Engineer: The target is a DUF6894 domain-containing protein from Bradyrhizobium, and the binder is an antibody Fv.

Target sequence: MARFYFNLEGKQNVDDPGGLAFENEPQAFRAAQRLATDLASVKPALRGKTCVVVTRKDRLESYYLSV

Starting design: VH: QVQLQQSGPRLVRPSQTLSLTCAISGDSISSKNFEWSWIRQSPSRGLEWLGRTFYDGSWDNDYAVSVKSRITVNPDTSRNQFTLQLNSVTPEDTALYYCARGQYSSEGSGTIPFDYWGQGTLVTVSS VL: QSALTQPASVSGSPGQSITISCTGTSSGVRLADIINWYQQHPDKAPKVLLYENSKRPSGVSSRFSGSKSGNTASLTISGLQAEDQADYHCSSYDIFNGFVFGGGTKLTVL

Backbone model:
Amino acid sequence: MARFYFNLEGKQNVDDPGGLAFENEPQAFRAAQRLATDLASVKPALRGKTCVVVTRKDRLESYYLSV
Amino acid sequence: QVQLQQSGPRLVRPSQTLSLTCAISGDSISSKNFEWSWIRQSPSRGLEWLGRTFYDGSWDNDYAVSVKSRITVNPDTSRNQFTLQLNSVTPEDTALYYCARGQYSSEGSGTIPFDYWGQGTLVTVSS
Amino acid sequence: QSALTQPASVSGSPGQSITISCTGTSSGVRLADIINWYQQHPDKAPKVLLYENSKRPSGVSSRFSGSKSGNTASLTISGLQAEDQADYHCSSYDIFNGFVFGGGTKLTVL
């Protein structure tokens, strides 16, 4: 269980102010994959120009998923 | 067992500040396991999340875009309670207001954003 | 417009199964893996019914189940009973807007 933040970086920049708690990293990454897919459909101008960036406040690492 | 007890005035004049309090028993407001929200409900808008406060080593807030310019949610650790302040109210702010707990730390069961709710406070904004 | 669309009403007879849908719309972007469901009887606060699409808190009957397919989540109530007559709300998280709720569904038990 940890709090994960779902940010956008690139053509559009968004900092997720509150995040969500997930049981584990696989659950959070599946949510991020869905978000990236939905953004590509709803906002096609972001394709190839923006990433979903998954962060945890207690870790320095970031995980990138292309829109 | 956690309980959320709401208090505050039921009638507020337009342009004034709506202030509500949610007192928590059974949990500490400073627990990293929980977050504390205000939600309102009206016939025209349904359920509407307004904002949250939570402690994760420091206090953070997160507010709904629709009210962000007018809202403050404050923890009061000494009284184990949190408050809603909504400035410059209009009749469109007339609603049934709830506080709610979110839980995001449990033994393998996942997270529940609003697992306990206060009893509700109907606030009327009218001259 | 809500980022989550629910039917305004559904009805069923005792003993039947009914399904209430919750569909994401193009007006917002949401994390589909975190759909939650709330039951609200008249003049009462909402009560969490399901979280994370399909998980039941302690004390919630197994007659309530949830599923998700694509951007549509579903709440299914089997063995419909008179006390199931209530409003049902879905909710999710939107990185632009925070938590959002569907418009609610009034279930009538005939």
């Amino acid at each position: 269980m940890a709090r994960f933040y779902f940010n956008l970086e690139g053509k559009q920049n968004v900092d997720d102010p509150g995040g969500l708690a997930f049981e584990n990293e696989p659950q959070a990454f599946r949510a991020a994959q869905r978000l990236a897919t939905d953004l590509a459909s709803v906002k096609p101008a972001l394709r190839g120009k923006t990433c979903v960036v998954v962060t945890r406040k207690d870790r320095l690492e970031s995980y990138y998923l292309s829109v | 067992q956690v309980q959320l007890q709401q208090s505050g005035p039921r009638l507020v004049r337009p342009s004034q500040t709506l202030s509500l309090t949610c007192a928590i028993s059974g949990d500490s407001i400073s627990s990293k396991n929980f977050e504390w929200s205000w939600i309102r409900q009206s016939p025209s808008r349904g359920l509407e999340w307004l904002g949250r406060t939570f402690y994760d080593g420091s206090w953070d807030n997160d507010y709904a875009v629709s009210v962000k310019s007018r809202i403050t949610v404050n923890p009061d650790t000494s009284r184990n309670q949190f408050t809603l302040q909504l400035n410059s109210v209009t009749p469109e702010d007339t609603a049934l207001y709830y506080c709610a707990r979110g839980q995001y730390s449990s033994e393998g069961s996942g997270t529940i954003p609003f697992d306990y709710w206060g009893q509700g406070t109907l606030v009327t904004v009218s001259s | 417009q809500s980022a989550l669309t629910q039917p305004a009403s559904v009805s069923g007879s005792p003993g039947q199964s009914i399904t209430i849908s919750c569909t994401g719309t193009s007006s917002g972007v949401r994390l589909a893996d975190i759909i939650n469901w709330y039951q609200q009887h008249p003049d009462k606060a909402p009560k969490v019914l399901l979280y994370e699409n399909s998980k039941r808190p302690s004390g919630v009957s197994s007659r309530f189940s949830g599923s998700k397919s694509g951007n549509t989540a579903s709440l299914t109530i089997s063995g419909l009973q008179a006390e199931d007559q209530a409003d049902y709300h879905c909710s999710s998280y939107d990185i632009f807007n925070g938590f959002v709720f569907g418009g609610g569904t009034k279930l009538t038990v005939l």

What does the site look like?

Analyst: It includes a basic patch around Arg3 and Lys57, a loop from Asp16 to Gly19, and a hydrophobic surface containing Phe6, Leu8, Val14, Leu20, Leu35 and Leu39. All structures and binding effects here are computed predictions, not measurements. Numbering runs sequentially along each chain. Antibody residues are marked heavy-chain or light-chain, and the rest are the target's.

Engineer: The first candidate is light-chain p.Phe96Met, in CDR-L3, where the phenylalanine rests against Leu8, Gln12 and Val14. Does it hold the target more firmly than the starting design does?

Analyst: No, it is predicted to hold about as firmly, so the starting design remains the current lead. Methionine keeps only the Val14 contact, which suggests the ring's other contacts add little here.

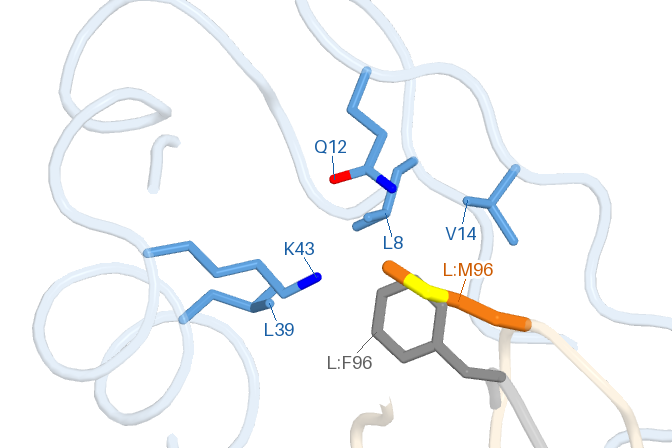
Light-chain p.Phe96Met is shown near Leu8, Gln12 and Val14, with the old side chain gray, the new one orange and target residues blue. Here and below, any dashes link polar atoms that lie close in one sampled model; the text follows the consensus of the predictions, so the two can differ.

Engineer: Light-chain Tyr93, in CDR-L3, hydrogen-bonds to Asp16 and the Gly19 backbone and lies against Asp16 and Leu20. How does p.Tyr93His alter the interaction?

Analyst: Its modelled strength is essentially unaltered, and tyrosine stays. Histidine makes both hydrogen bonds and touches Gly18, Gly19 and Leu20, so one polar ring seems able to replace another. Elsewhere, heavy-chain contacts with Arg3 and Pro17 appear, while heavy-chain Asp60 loses its salt bridge to Lys57.

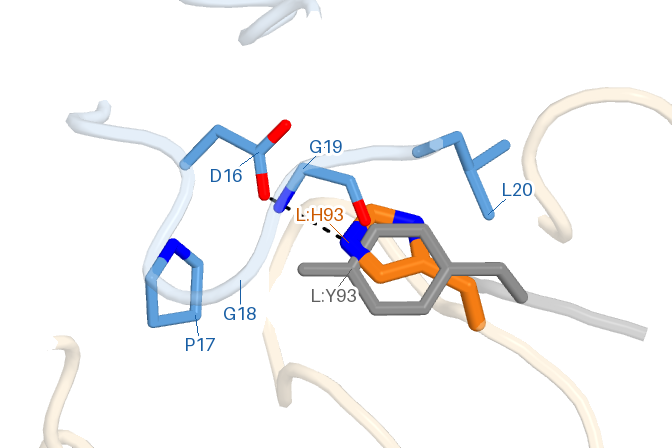
Light-chain p.Tyr93His is shown beside the target stretch from Asp16 to Leu20.

Engineer: Heavy-chain Glu35, in CDR-H1, forms a salt bridge with Arg3. After p.Glu35Arg, does binding go down?

Analyst: Yes, predicted binding falls sharply, and the edit is dropped. The complex cannot be placed reliably, so its contacts are unknown. The likely cause is the charge reversal, which replaces attraction to Arg3 with repulsion.

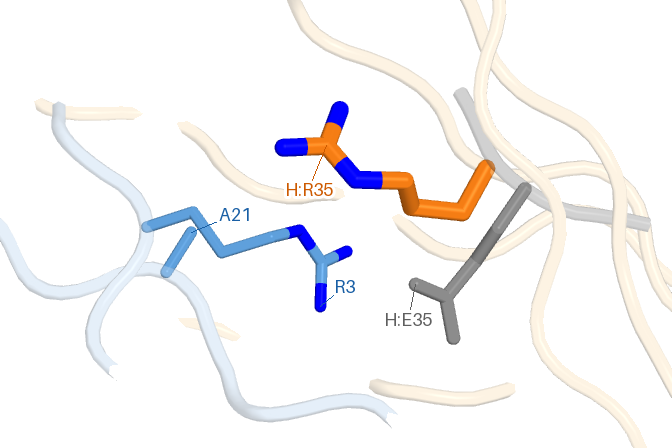
Heavy-chain p.Glu35Arg is shown with target Arg3 and Ala21.

Engineer: Light-chain p.Phe96Tyr adds a hydroxyl to the ring that touches Leu8, Gln12 and Val14. True or false: this candidate would outperform the current lead.

Analyst: True, by a wide predicted margin, and it becomes the current lead. Tyrosine still touches Gln12 and Val14, gives up Leu8, and hydrogen-bonds to Gln12. That bond may help by satisfying a polar group at the edge of the hydrophobic surface. Other contacts shift too: heavy-chain Tyr104 reaches Met1, and the salt bridge from heavy-chain Asp60 to Lys57 disappears.

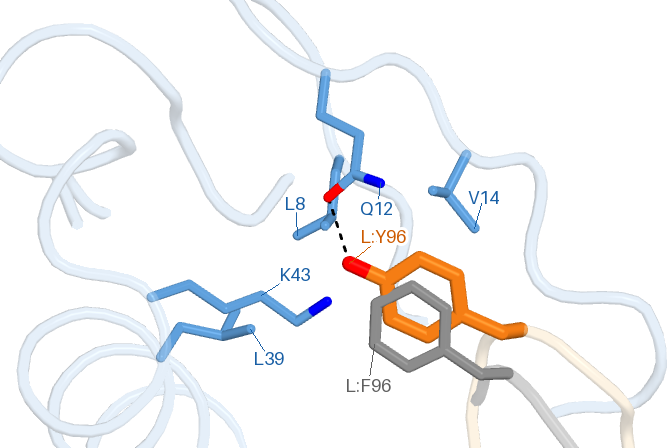
Light-chain p.Phe96Tyr is shown among target Leu8, Gln12, Val14, Leu39 and Lys43.

Engineer: Heavy-chain Tyr104, in CDR-H3, now lies against Met1 and Ala21. Is p.Tyr104Ser tolerated without loss of affinity?

Analyst: No, computed affinity drops, so tyrosine is kept. Serine only grazes Met1, Arg3 and Ala21, probably because it is too short to cover the surface the ring does. Heavy-chain Asp60 regains its salt bridge to Lys57, apparently without making up the loss.

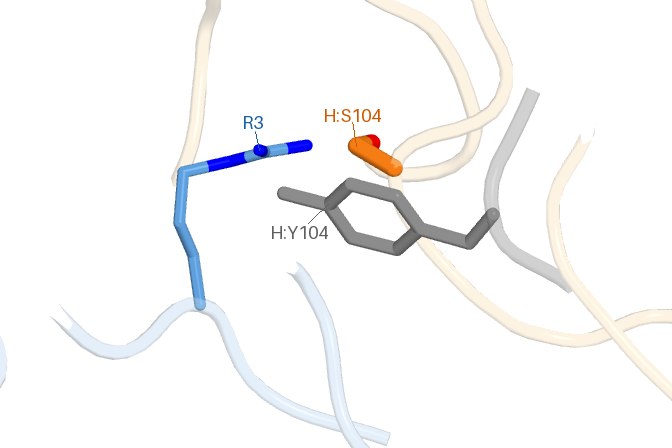
Heavy-chain p.Tyr104Ser is shown near target Arg3, with the old binder overlaid on the new pose.

Engineer: Heavy-chain Ile112, also in CDR-H3, has no consistent contact with the target. Would p.Ile112Val bind better or worse than the current lead?

Analyst: Worse, according to the prediction, and isoleucine stays. Valine makes no lasting contact either, so the contacts don't explain the result. The lost methyl group might help support the loop's shape.

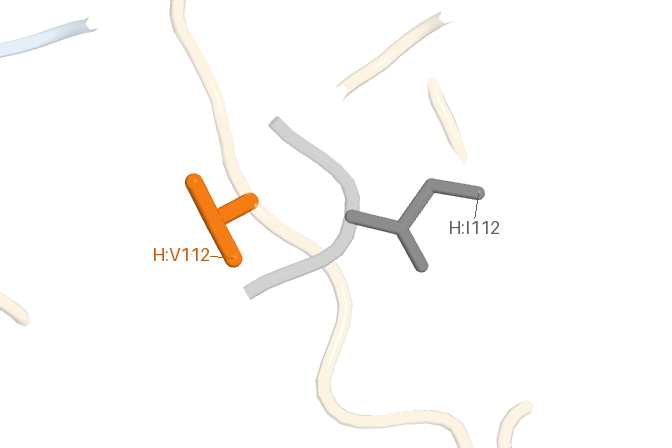
Heavy-chain p.Ile112Val is shown with no target residue close enough to draw.

Engineer: Heavy-chain Arg52, in CDR-H2, touches Gly18 and hydrogen-bonds to its backbone, and it also sits against the like-charged Arg3. Does p.Arg52Gln leave the target more firmly bound?

Analyst: No, it is predicted to be bound far less firmly, and arginine is retained. No dependable arrangement of the complex emerges. Arginine's reach and its bond to the loop backbone plausibly outweigh any repulsion from Arg3, so a nearby like charge is not enough reason to remove a residue.

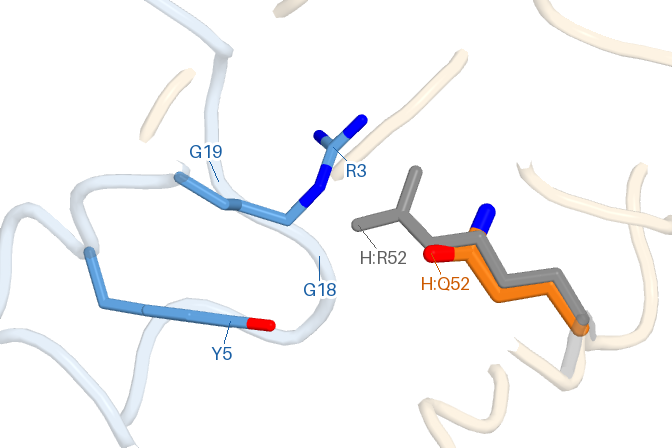
Heavy-chain p.Arg52Gln is overlaid on the earlier pose, beside target Arg3, Tyr5, Gly18 and Gly19.

Engineer: In the current lead, light-chain Tyr93 lies along Asp16, Gly18, Gly19 and Leu20, hydrogen-bonding to Asp16 and both glycine backbones. What does p.Tyr93Phe do to the interaction?

Analyst: The modelled interaction is greatly diminished, and the edit is set aside. The pose is too uncertain to give contacts. Phenylalanine lacks only the hydroxyl, which points to side-chain hydrogen bonding as the requirement and fits the earlier tie with histidine.

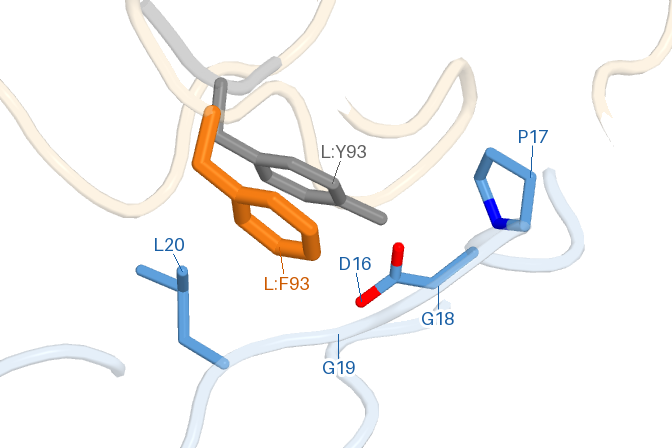
Light-chain p.Tyr93Phe is overlaid on the earlier pose, beside target Asp16 through Leu20.

Engineer: Light-chain p.Tyr93Ser puts a small side chain with a hydroxyl in place of that same tyrosine on the Asp16 loop. Does binding fall?

Analyst: Yes, it is expected to fall steeply, so tyrosine stays again. This complex has no trustworthy pose either. Serine probably cannot reach the same partners or fill the space. Taken together, the variants suggest this position needs both a ring and a hydrogen-bonding group.

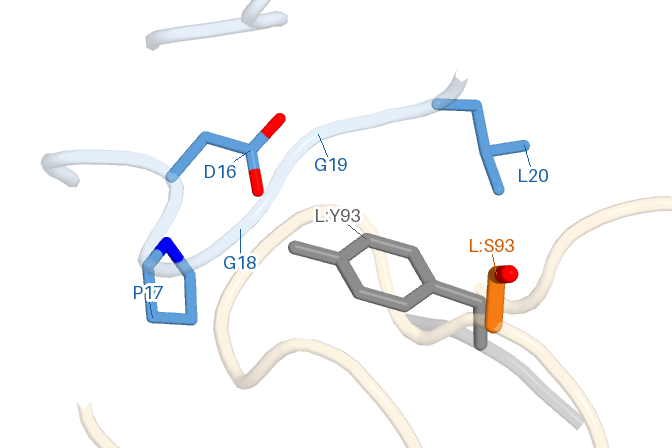
Light-chain p.Tyr93Ser is overlaid on the earlier pose, next to target Asp16, Gly18, Gly19 and Leu20.

Engineer: Heavy-chain Phe54, in CDR-H2, leans on Arg3. True or false: p.Phe54Glu would outperform the current lead.

Analyst: False, it is predicted to underperform badly and is not adopted. Its placement on the target is unresolved. Although glutamate could in principle pair with Arg3, the position may need aromatic bulk, or may bury a charge without a well-placed partner.

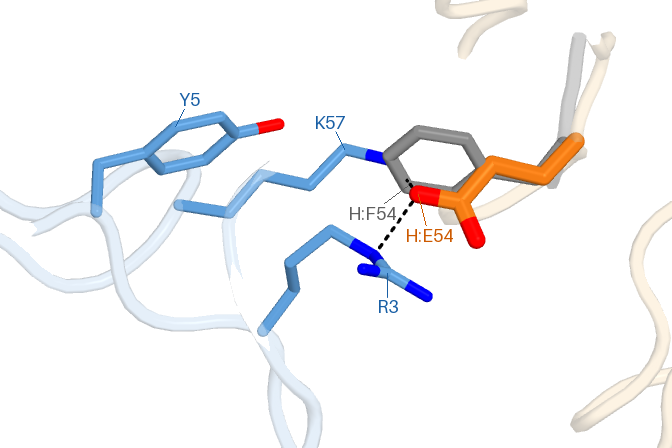
Heavy-chain p.Phe54Glu is shown with target Arg3, Tyr5 and Lys57.

Engineer: Heavy-chain Gly102, in CDR-H3, makes no persistent contact with the target. Can the antibody take p.Gly102Glu without losing affinity?

Analyst: Yes, and predicted affinity even improves. This becomes the current lead, carrying light-chain Tyr96 with it. The glutamate forms a salt bridge with Arg3, while heavy-chain Phe54 loses its contact with that arginine. The gain probably comes from giving Arg3 another acidic partner at a position where no existing side chain has to be sacrificed.

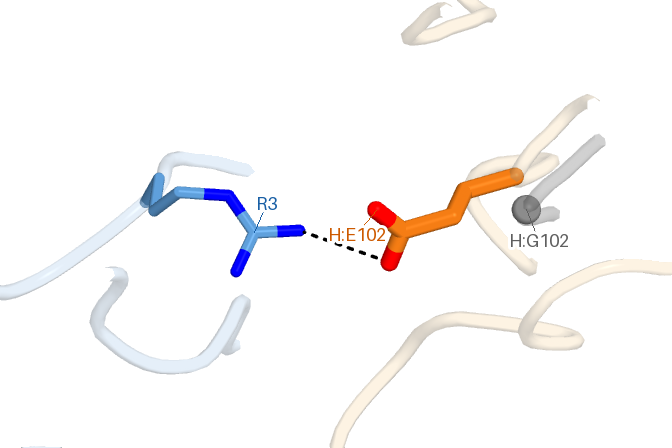
Heavy-chain p.Gly102Glu is shown with target Arg3.

Engineer: With that glutamate in place, heavy-chain Tyr104 still touches Met1 and Ala21. Would p.Tyr104Ser now bind better or worse than the current lead?

Analyst: Worse again in the prediction, so tyrosine remains. Serine makes only glancing contact with Met1, Arg3 and Ala21. Heavy-chain Ser105 picks up Met1, and heavy-chain Ser109 loses Phe22. A loss in both backgrounds strengthens the inference that the large ring matters.

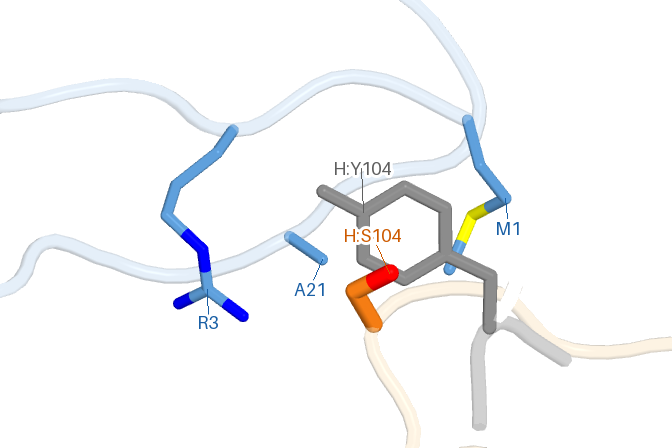
Heavy-chain p.Tyr104Ser is shown with target Met1, Arg3 and Ala21.

Engineer: Heavy-chain Phe54 now only brushes Tyr5 and Lys57. Does p.Phe54Tyr give a firmer hold than the current lead has?

Analyst: No, the computed hold is about as firm, and phenylalanine stays. Tyrosine touches Arg3 and hydrogen-bonds to Tyr5, while heavy-chain Ser109 loses Phe22, so the changes may offset each other. Set beside the glutamate result, this suggests that either of these uncharged rings suits the position.

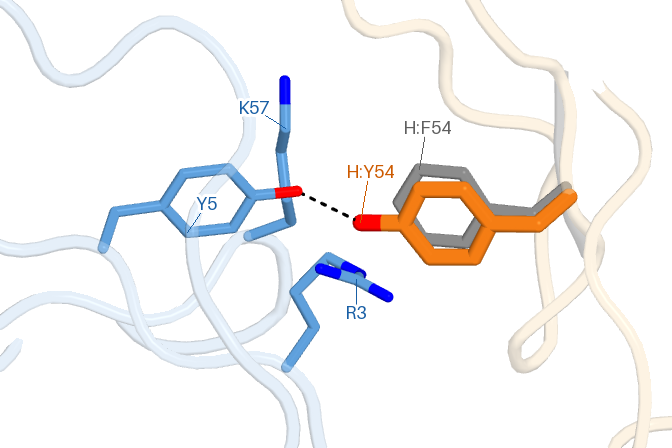
Heavy-chain p.Phe54Tyr is shown near target Arg3, Tyr5 and Lys57.

Engineer: Light-chain Tyr96 hydrogen-bonds to Gln12 and touches Gln12, Val14 and Lys43. How does reverting it with p.Tyr96Phe affect the interaction?

Analyst: Predicted binding is about unchanged, and the current lead keeps tyrosine. Phenylalanine loses the hydrogen bond but keeps those neighbours and adds Leu8 and Leu39, which may compensate. Tyrosine's large earlier advantage does not recur with heavy-chain Glu102 present, so the Gln12 bond does not look essential.

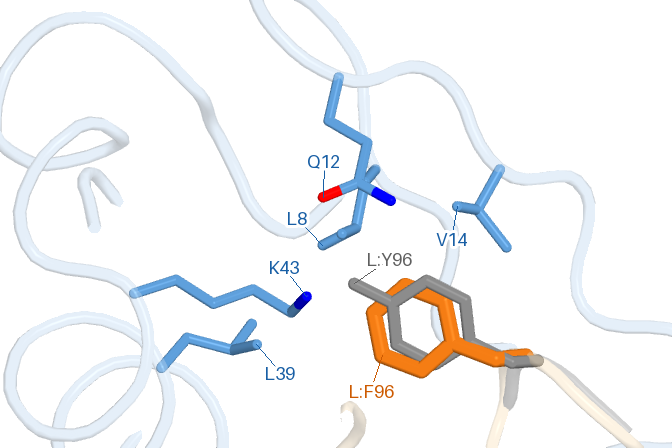
Light-chain p.Tyr96Phe is shown among target Leu8, Gln12, Val14, Leu39 and Lys43.

Engineer: Light-chain Ile95, in CDR-L3, nestles among Phe6, Leu8, Val14, Asp16 and Leu35. Does binding go down with p.Ile95Leu?

Analyst: Yes, modelled binding goes down, and isoleucine is kept. Leucine retains only the Leu8 contact. The two are alike in size and hydrophobicity, so shape is the likely reason: isoleucine branches closer to the backbone, which seems to fit this surface better.

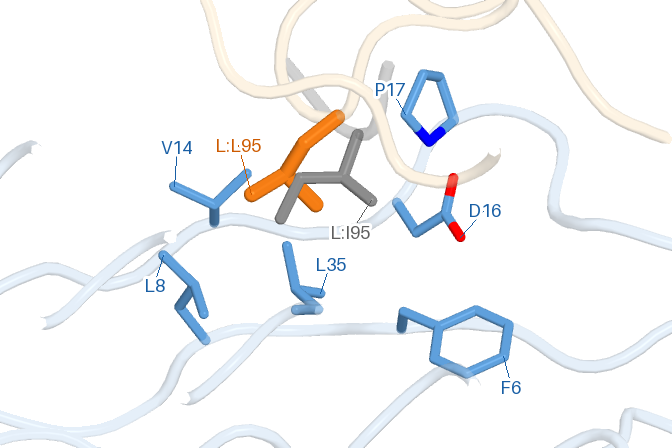
Light-chain p.Ile95Leu is shown with target Phe6, Leu8, Val14, Asp16 and Leu35.

Engineer: Which design comes out best overall?

Analyst: The one carrying light-chain p.Phe96Tyr and heavy-chain p.Gly102Glu. It is predicted to bind far better than the starting design, with moderate confidence in the modelled interface.

Final design: VH: QVQLQQSGPRLVRPSQTLSLTCAISGDSISSKNFEWSWIRQSPSRGLEWLGRTFYDGSWDNDYAVSVKSRITVNPDTSRNQFTLQLNSVTPEDTALYYCAREQYSSEGSGTIPFDYWGQGTLVTVSS VL: QSALTQPASVSGSPGQSITISCTGTSSGVRLADIINWYQQHPDKAPKVLLYENSKRPSGVSSRFSGSKSGNTASLTISGLQAEDQADYHCSSYDIYNGFVFGGGTKLTVL

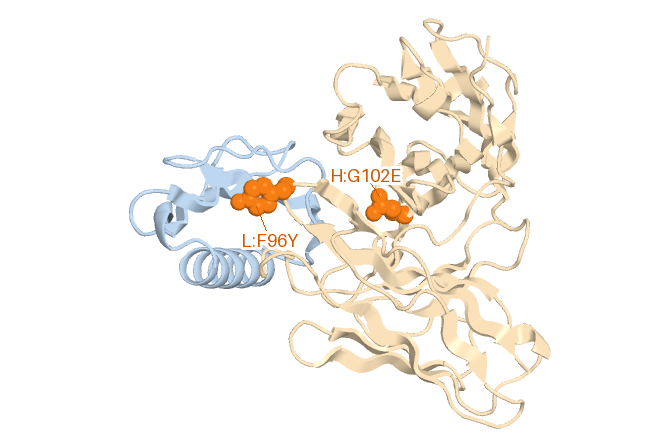
The whole final complex shows the target in pale blue and the binder in pale orange, with light-chain Tyr96 and heavy-chain Glu102 as orange spheres.

Engineer: What does this target want from a binder?

Analyst: Around Arg3, the predictions favor glutamates at heavy-chain 35 and 102, an aromatic ring at heavy-chain 54, and the bulk of heavy-chain Tyr104 against Met1 and Ala21. Along the Asp16 to Gly19 loop, they favor hydrogen bonds from heavy-chain Arg52 and from a polar ring at light-chain 93, where histidine matches tyrosine in the starting background. On the hydrophobic surface, they favor light-chain Ile95 beside tyrosine at light-chain 96, with phenylalanine doing as well once heavy-chain Glu102 is present. Light-chain Val29 and light-chain Leu31 also cover that surface, though no candidate tests them.

The predictions argue against a positive charge at heavy-chain 35, an acid at heavy-chain 54, shortening heavy-chain 52 or 104, and removing either the ring or the polar group at light-chain 93. They also disfavor the seemingly conservative isoleucine swaps at light-chain 95 and heavy-chain 112, even though the latter position has no consistent contact with the target.